Side-chain changes in a minibinder for an acyl carrier protein

The binder covers a surface of an acyl carrier protein from Chitinophagaceae where strands, helices and loops meet, mixing hydrophobic side chains with charged ones. Every structure here is computed, and every verdict on binding is a prediction rather than a measurement.

Target: MRKTKKEFAFHFPLKHKVVRELKIVTEHIGDLEIEGVGYFNSNASLLDIFDRFDVDIDFVKWNGTDIKPVLEVTGAMDEITEAAIRYFAQTFENGFKKAA

Starting minibinder, 71 residues: VPALSPASLRRRAARERREERGESYDGLHIEDPMIDKLLIEWVRAGRAGDEAGMRRALRRLRERVEEERRQ

In silico complex, binder last:
Amino acid sequence: MRKTKKEFAFHFPLKHKVVRELKIVTEHIGDLEIEGVGYFNSNASLLDIFDRFDVDIDFVKWNGTDIKPVLEVTGAMDEITEAAIRYFAQTFENGFKKAA
Amino acid sequence: VPALSPASLRRRAARERREERGESYDGLHIEDPMIDKLLIEWVRAGRAGDEAGMRRALRRLRERVEEERRQ
């Protein structure tokens, strides 16, 4: 089994739902800076990108501070990992096609 | 179908939770104001080099998450 690995970095919005004037409003609080290493399993015959790609998240910064420990406690790291895999897969496939 | 790794199972569960809420993945959505407040406290303690403050904020976050699960 062979895996290709590559560093990645991207920004992911942090949003907050509040009730204003009797309706729910989503507000953008800031951006998370997510960095890590992505892996592509070239041996995969699976259709699901989550089986072909995986990531290791090195840190998740908010306002310059790594908040990964907070996100782990709240369970949000699973959602961050999904976002990172989607980003890595898209970037990996685009870079692969352009390099050819 | 081959068995899924623990990492794959976690990713699938996260995707399913988001889909059940009907939310897009265009951002991390915080719905609990106490969690938001404790996140800010954690960041401020970290910038000040206050390790004890960071541990207190994480403990309170863990307690808050456990309270929500009981409800």
């Amino acid at each position: 089994m062979r895996k290709t690995k590559k560093e990645f970095a991207f920004h992911f919005p942090l949003k907050h739902k509040v009730v204003r004037e009797l309706k729910i409003v989503t507000e953008h609080i800031g951006d998370l800076e997510i960095e890590g290493v992505g892996y592509f399993n070239s041996n995969a015959s699976l259709l699901d990108i989550f089986d072909r790609f995986d990531v290791d998240i090195d840190f998740v910064k908010w306002n310059g501070t790594d908040i990964k420990p907070v996100l782990e406690v709240t369970g949000a790291m699973d959602e961050i990992t999904e976002a990172a895999i989607r980003y890595f897969a898209q970037t990996f496939e685009n870079g692969f096609k352009k390099a050819a | 179908v081959p068995a899924l790794s623990p990492a794959s199972l976690r990713r699938r569960a996260a995707r399913e939770r988001r889909e059940e809420r009907g939310e897009s993945y265009d951002g991390l959505h915080i719905e609990d104001p106490m969690i938001d407040k404790l996140l800010i406290e954690w960041v401020r303690a970290g910038r000040a080099g206050d390790e004890a403050g960071m541990r207190r904020a994480l403990r309170r976050l863990r307690e808050r998450v456990e309270e929500e699960r009981r409800q």

Each mutant is made from the best design so far, called the reference, and compared with it. Residues belong to the binder unless marked as the target's. The first reference is the starting design, which cannot be placed reliably on the target, so its contacts are unknown.

The first mutant has proline in place of Glu23 and lysine in place of Gly27, both in a loop. The binder with these changes is predicted to underperform the reference. Its placement is also uncertain, and neither change can be blamed alone.

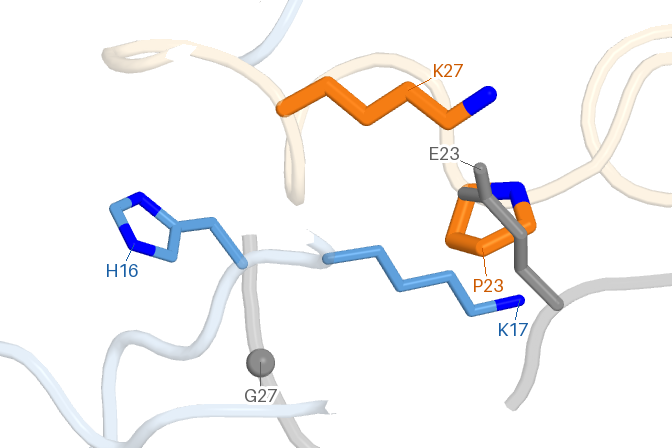
Pro23 and Lys27 near target His16 and Lys17, with the old binder overlaid on the new pose, old side chains gray, new ones orange and target residues blue. Only one of the repeated predictions is pictured each time, with dashes for its possible hydrogen bonds; a bond that most other predictions lack is treated as absent in the text.

Next comes valine in place of Leu28, in the binder's strand. Basically, this leaves predicted binding where it was, and leucine stays. The mutant does take a definite position, with Val28 against target Phe12, Leu14 and Glu79 and its backbone hydrogen-bonded to target Pro13 and Lys15. Valine probably preserves the hydrophobic character of the position.

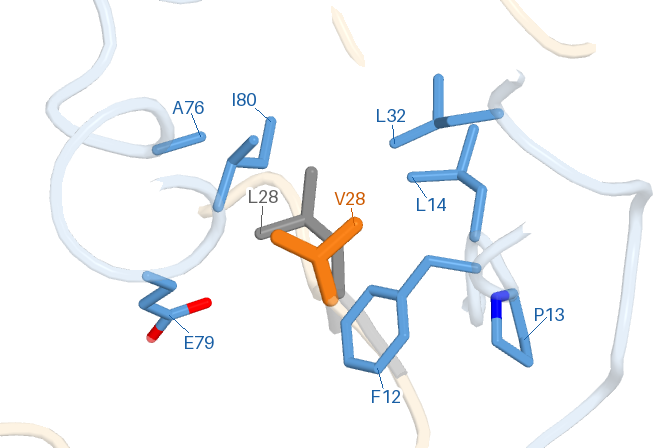
Valine in place of Leu28, among target Phe12, Leu14 and Glu79.

Lysine in place of Leu28 puts a charge at the same spot. The predicted effect on binding is negative. No dependable pose emerges, though the contrast with valine suggests a preference for nonpolar side chains.

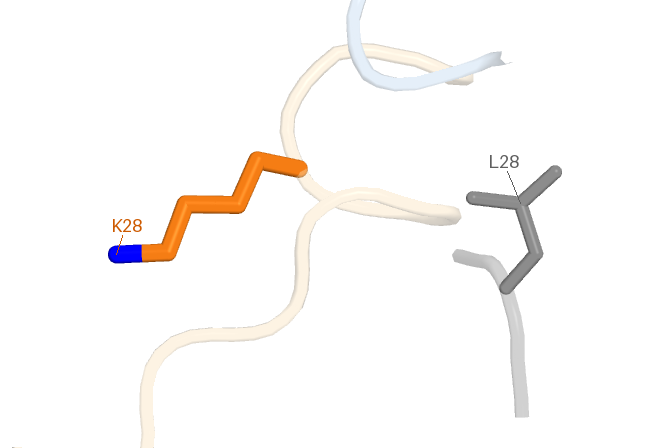
Lysine in place of Leu28, old binder overlaid, with no target residue near enough to draw.

Another mutant has tyrosine in place of Asp26, trading a loop charge for an aromatic ring. Taken alone, it may well bind less tightly than the reference, according to the prediction. There are no trustworthy contacts to explain why.

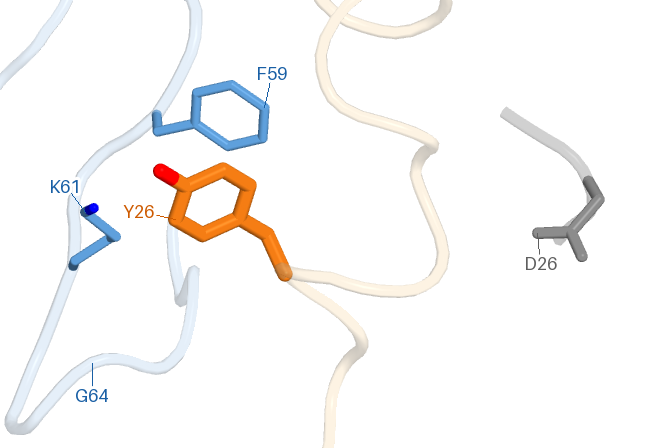
Tyrosine in place of Asp26, old binder overlaid, near target Phe59, Lys61 and Gly64.

Lysine in place of Arg47 keeps a positive charge in the second helix. Its predicted affinity comes out even with the reference. The pose remains unresolved, and arginine stays.

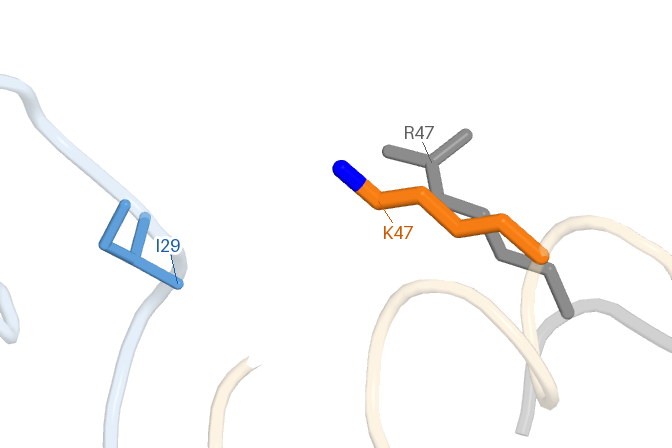
Lysine in place of Arg47, old binder overlaid, near target Ile29.

Valine in place of Ile40 trims one carbon from a side chain in that helix. This binder is expected to roughly match the reference and is not kept. Val40 rests against target His16 and Ile29, and the change may be too conservative to matter much.

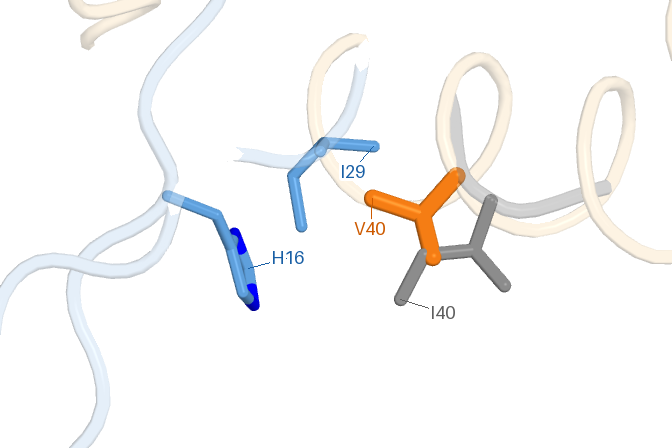
Valine in place of Ile40, old binder overlaid, beside target His16 and Ile29.

The next mutant combines lysine in place of Ser8, in the first helix, with leucine in place of Tyr25, in the loop after it. The pair pushes predicted binding upward, making this the new reference. Lys8 forms a salt bridge with target Asp54, while Leu25 nestles against target Phe12, Glu79, Glu82 and Ala83. Charge pairing, a better fit for the smaller leucine, or both could be responsible.

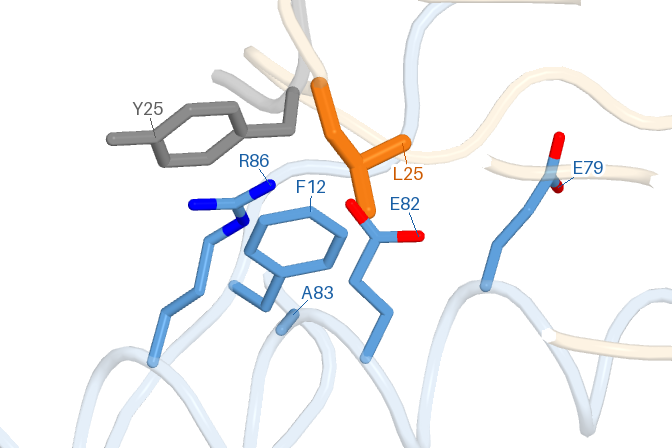
Leucine in place of Tyr25, among target Phe12, Glu79, Glu82 and Ala83.

On this background come serine in place of Leu28 and lysine in place of Asp32. Leu28 lies among target Phe12, Leu14, Leu32, Ala76, Glu79 and Ile80 and pairs its backbone with target Pro13 and Lys15, while the loop residue Asp32 only grazes target Thr74. The effect on computed binding is strongly negative. The binder loses its defined position, plausibly because serine cannot fill leucine's largely hydrophobic pocket, although Lys32 may contribute.

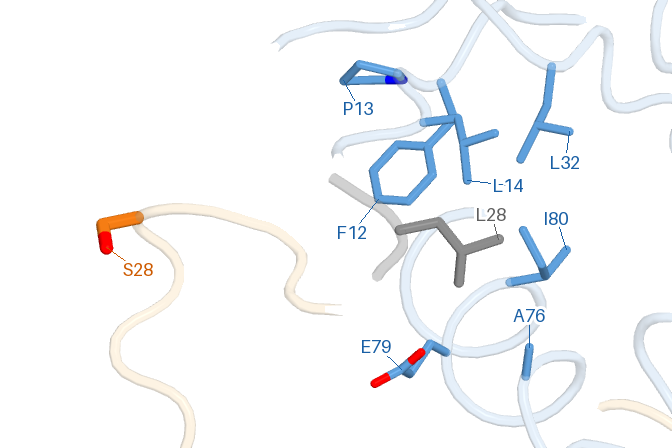
Serine in place of Leu28, overlaid on the earlier pose near target Phe12, Leu14 and Ile80.

Serine in place of Arg18 removes a first-helix side chain that pairs with target Glu82 but also sits near the like charge of target Arg86. By prediction, this mutant may well bind less tightly than the reference. Ser18 touches target Phe50 and hydrogen-bonds to target Arg86. Ala14 meets target Glu82 and Arg15 gains salt bridges to target Asp48 and Asp51, but Lys8 loses its bridge and Arg11 leaves target Asp78 and Thr81. The new contacts apparently fail to repay the losses.

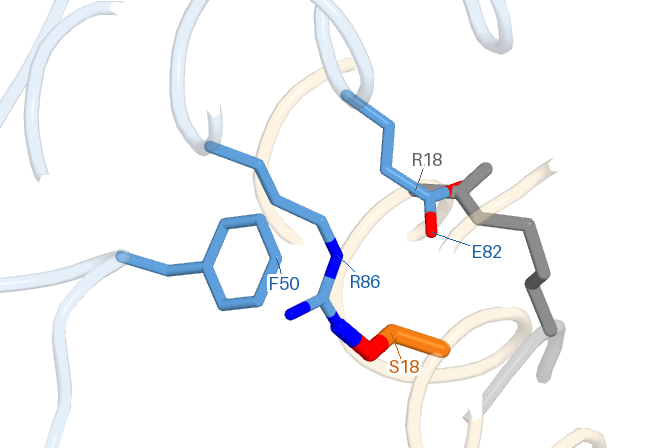
Serine in place of Arg18, old binder overlaid, near target Phe50, Glu82 and Arg86.

Aspartate in place of Leu28 revisits the pocket around target Phe12 and Leu14. Its predicted affinity comes out far behind the reference. No reliable pose survives, probably because burying a charge among hydrophobic residues, beside target Glu79, is costly.

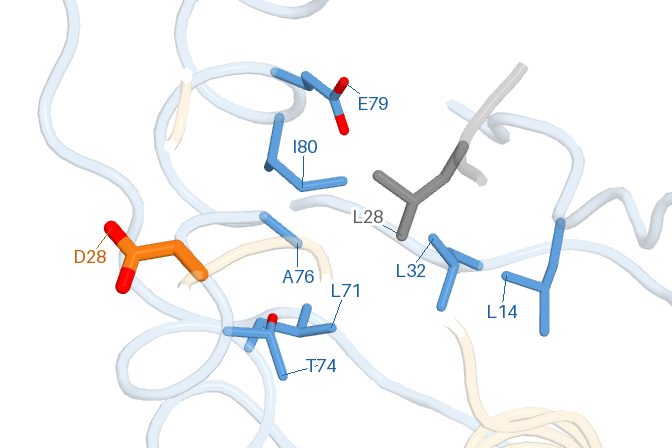
Aspartate in place of Leu28, overlaid on the earlier pose near target Leu14, Leu32 and Glu79.

In the third helix, leucine in place of Glu68 alters a residue that leans on target Val73. The binder with Leu68 is predicted to outbind the reference and replaces it. Leucine touches the same valine and is presumably a better partner for that nonpolar side chain. The gain comes despite lost contacts from Lys8 to target Asp54, Leu61 to target Val70 and Arg69 to target Glu72.

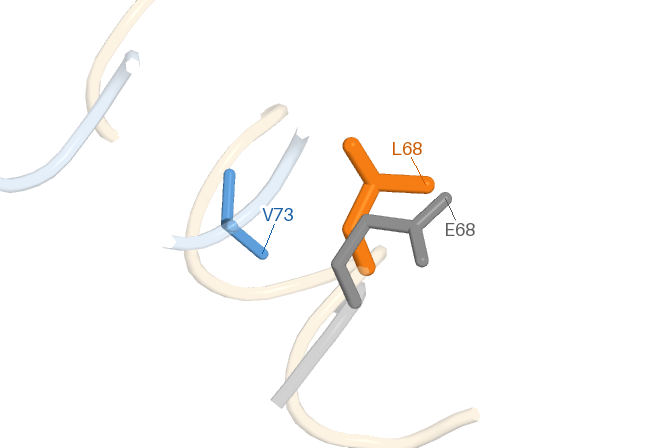
Leucine in place of Glu68, beside target Val73.

Phenylalanine in place of Asp36 replaces a second-helix residue that hydrogen-bonds to target His16. This moves modelled binding upward, and Phe36 joins the reference. The ring lies against target His16 and Ile29, likely covering surface that aspartate cannot. The binder also shifts: Leu28 reaches target Leu71 and Ile30 pairs its backbone with target Lys15 and Lys17, while Ile35 and Leu39 give up some contacts. Better strand pairing may be part of the benefit.

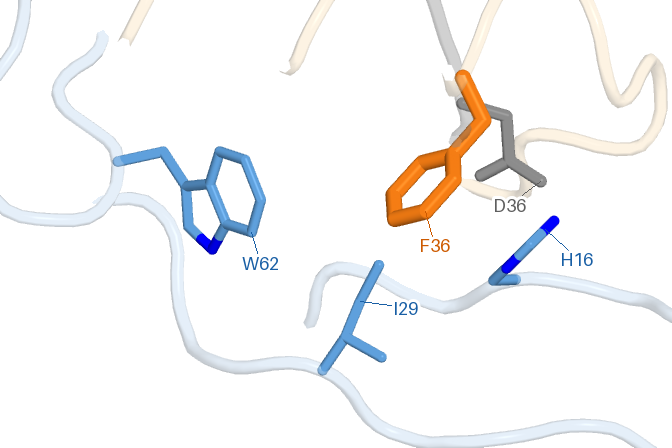
Phenylalanine in place of Asp36, near target His16, Ile29 and Trp62.

The next mutant has alanine in place of Gly27, which brushes target Phe12 and Pro13, and glutamine in place of Arg47, which hydrogen-bonds to the backbone of target Asn63. The predicted effect is neutral, and neither is kept. Ala27 meets target Pro13 and Lys15, while Gln47 only skims target Asn63 and Thr65. Trp42 gains packing against target Asp66, but Asp26 loses its salt bridge to target Lys15, so gains and losses may cancel.

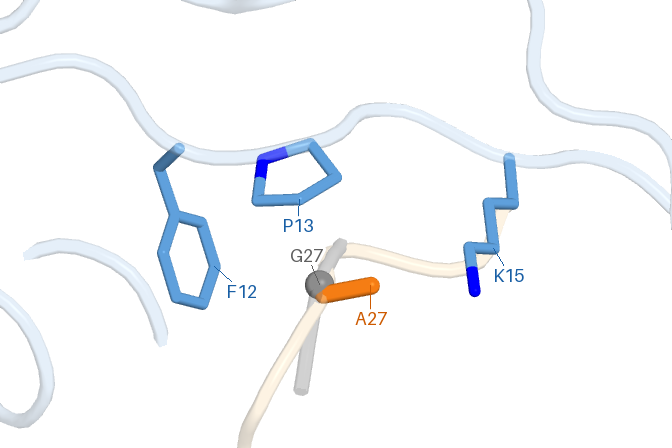
Alanine in place of Gly27, near target Phe12, Pro13 and Lys15.

Serine in place of Gly27 changes only that lightly engaged loop position. Taken alone, this mutant may well bind as tightly as the reference in the model, and glycine stays. Serine makes the same contacts as alanine, and the Asp26 bridge again disappears, suggesting that a small side chain here trades one interaction for another.

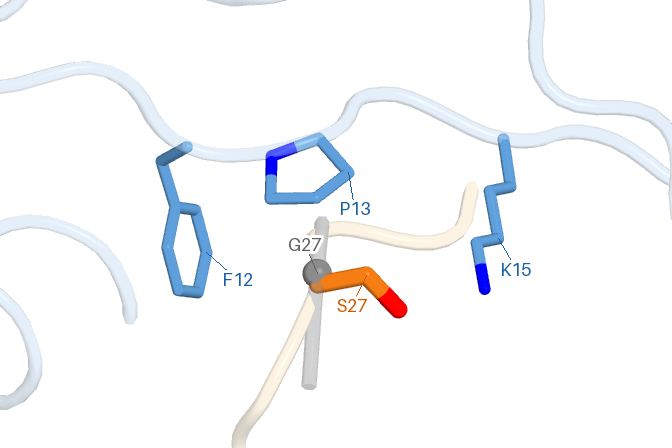
Serine in place of Gly27, near target Phe12, Pro13 and Lys15.

Serine in place of Ile30 alters a strand residue that covers target Leu14 and makes backbone bonds to target Lys15 and Lys17. Computed affinity falls far behind the reference. The binder can no longer be placed with confidence. Serine has the same backbone groups, so the loss likely reflects isoleucine's hydrophobic packing and its preference for strands.

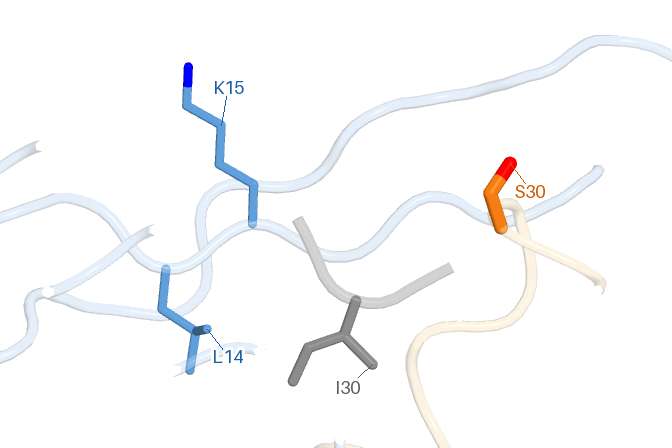
Serine in place of Ile30, overlaid on the earlier pose near target Leu14 and Lys15.

Glutamine in place of Arg47, the partner of target Asn63, now appears by itself. This binder is predicted to match the reference, which stands. Glutamine makes the same hydrogen bond to the target backbone, so the charge seems dispensable.

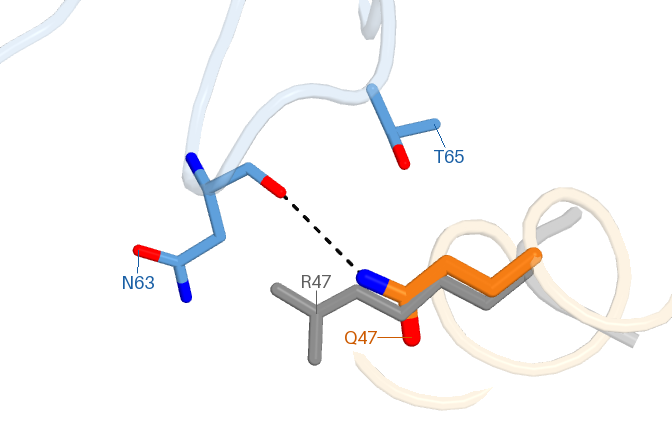
Glutamine in place of Arg47, near target Asn63 and Thr65.

Phenylalanine in place of Leu4 enlarges a loop residue that scarcely reaches target Asp51. Basically, predicted binding does not move, and leucine stays. The ring finds no lasting contact, as befits a position at the fringe of the interface.

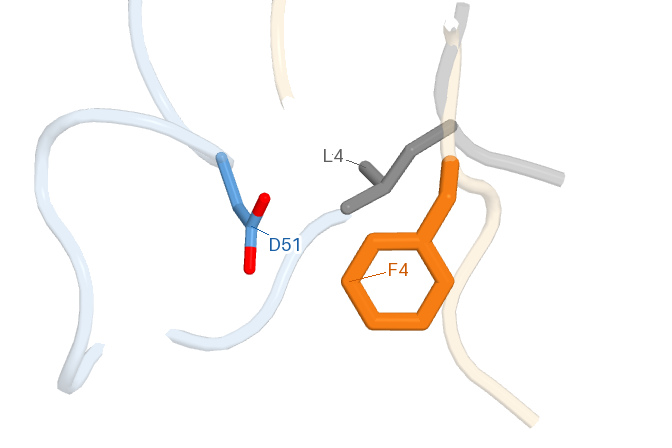
Phenylalanine in place of Leu4, near target Asp51.

Tyrosine in place of Arg62 changes a third-helix residue lying against target Val73. The effect on predicted binding is sharply negative. Tyr62 contacts target Pro69 and Val70 instead. A rigid ring may be unable to follow arginine's flexible path, but the contacts do not explain so large a loss.

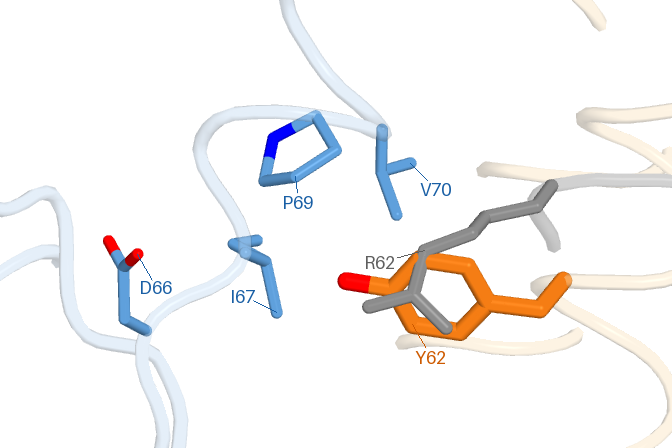
Tyrosine in place of Arg62, old binder overlaid, near target Pro69 and Val70.

Tyrosine in place of Ile30 puts a ring where isoleucine covers target Leu14. The prediction is that this mutant may well bind less tightly than the reference. Tyr30 keeps that contact and the backbone pairing, and adds packing and a hydrogen bond with target Thr74, but Leu28 loses touch with target Leu71. Tyrosine seems to preserve packing that serine cannot, while its bulk may disturb the neighboring pocket.

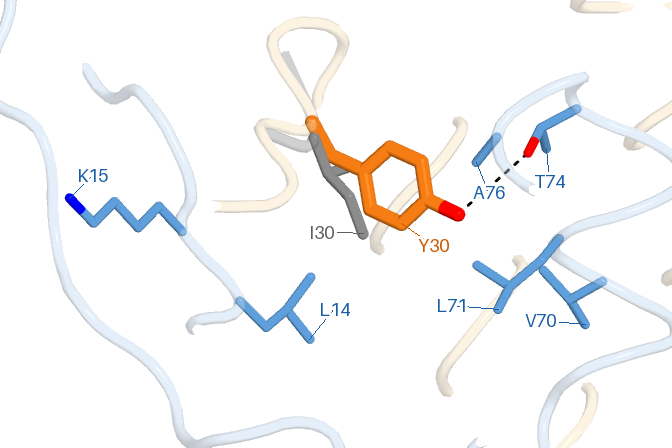
Tyrosine in place of Ile30, near target Leu14, Leu71 and Thr74.

The best design of the series carries Lys8, Leu25, Phe36 and Leu68. It has a confidently modelled interface and is predicted to bind far better than the start.

Final design: VPALSPAKLRRRAARERREERGESLDGLHIEDPMIFKLLIEWVRAGRAGDEAGMRRALRRLRERVEELRRQ

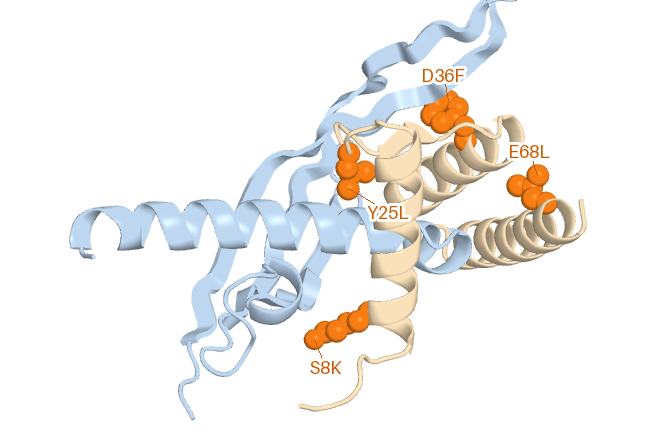
The final complex, with the target pale blue, the binder pale orange and side chains that differ from the start as orange spheres.

Against this target, the predictions favor a binder strand that pairs with the backbone of target Pro13, Lys15 and Lys17 and carries medium-sized aliphatic side chains: Leu28 in the pocket by target Phe12, and Ile30 over target Leu14. They also favor nonpolar over acidic residues at positions 36 and 68, with phenylalanine facing target His16 and Ile29, although Leu68 is not among the contacts in the final pose. Leu25 and Lys8 are favored as a pair, of which only Leu25 keeps its contacts. Leu39, Trp42, Val43, Leu58 and Val65, never varied here, cover the target's hydrophobic stretch from Trp62 to Thr74.

Around this core, the predictions favor keeping Arg18 opposite target Glu82, Asp26 opposite target Lys15 and Arg62 against target Val73. Position 4 tolerates phenylalanine, 27 a small side chain, and 47 lysine or glutamine. The changes to avoid are charges at 28, small polar residues in the strand, and tyrosine at 30 or 62, even where it makes new contacts.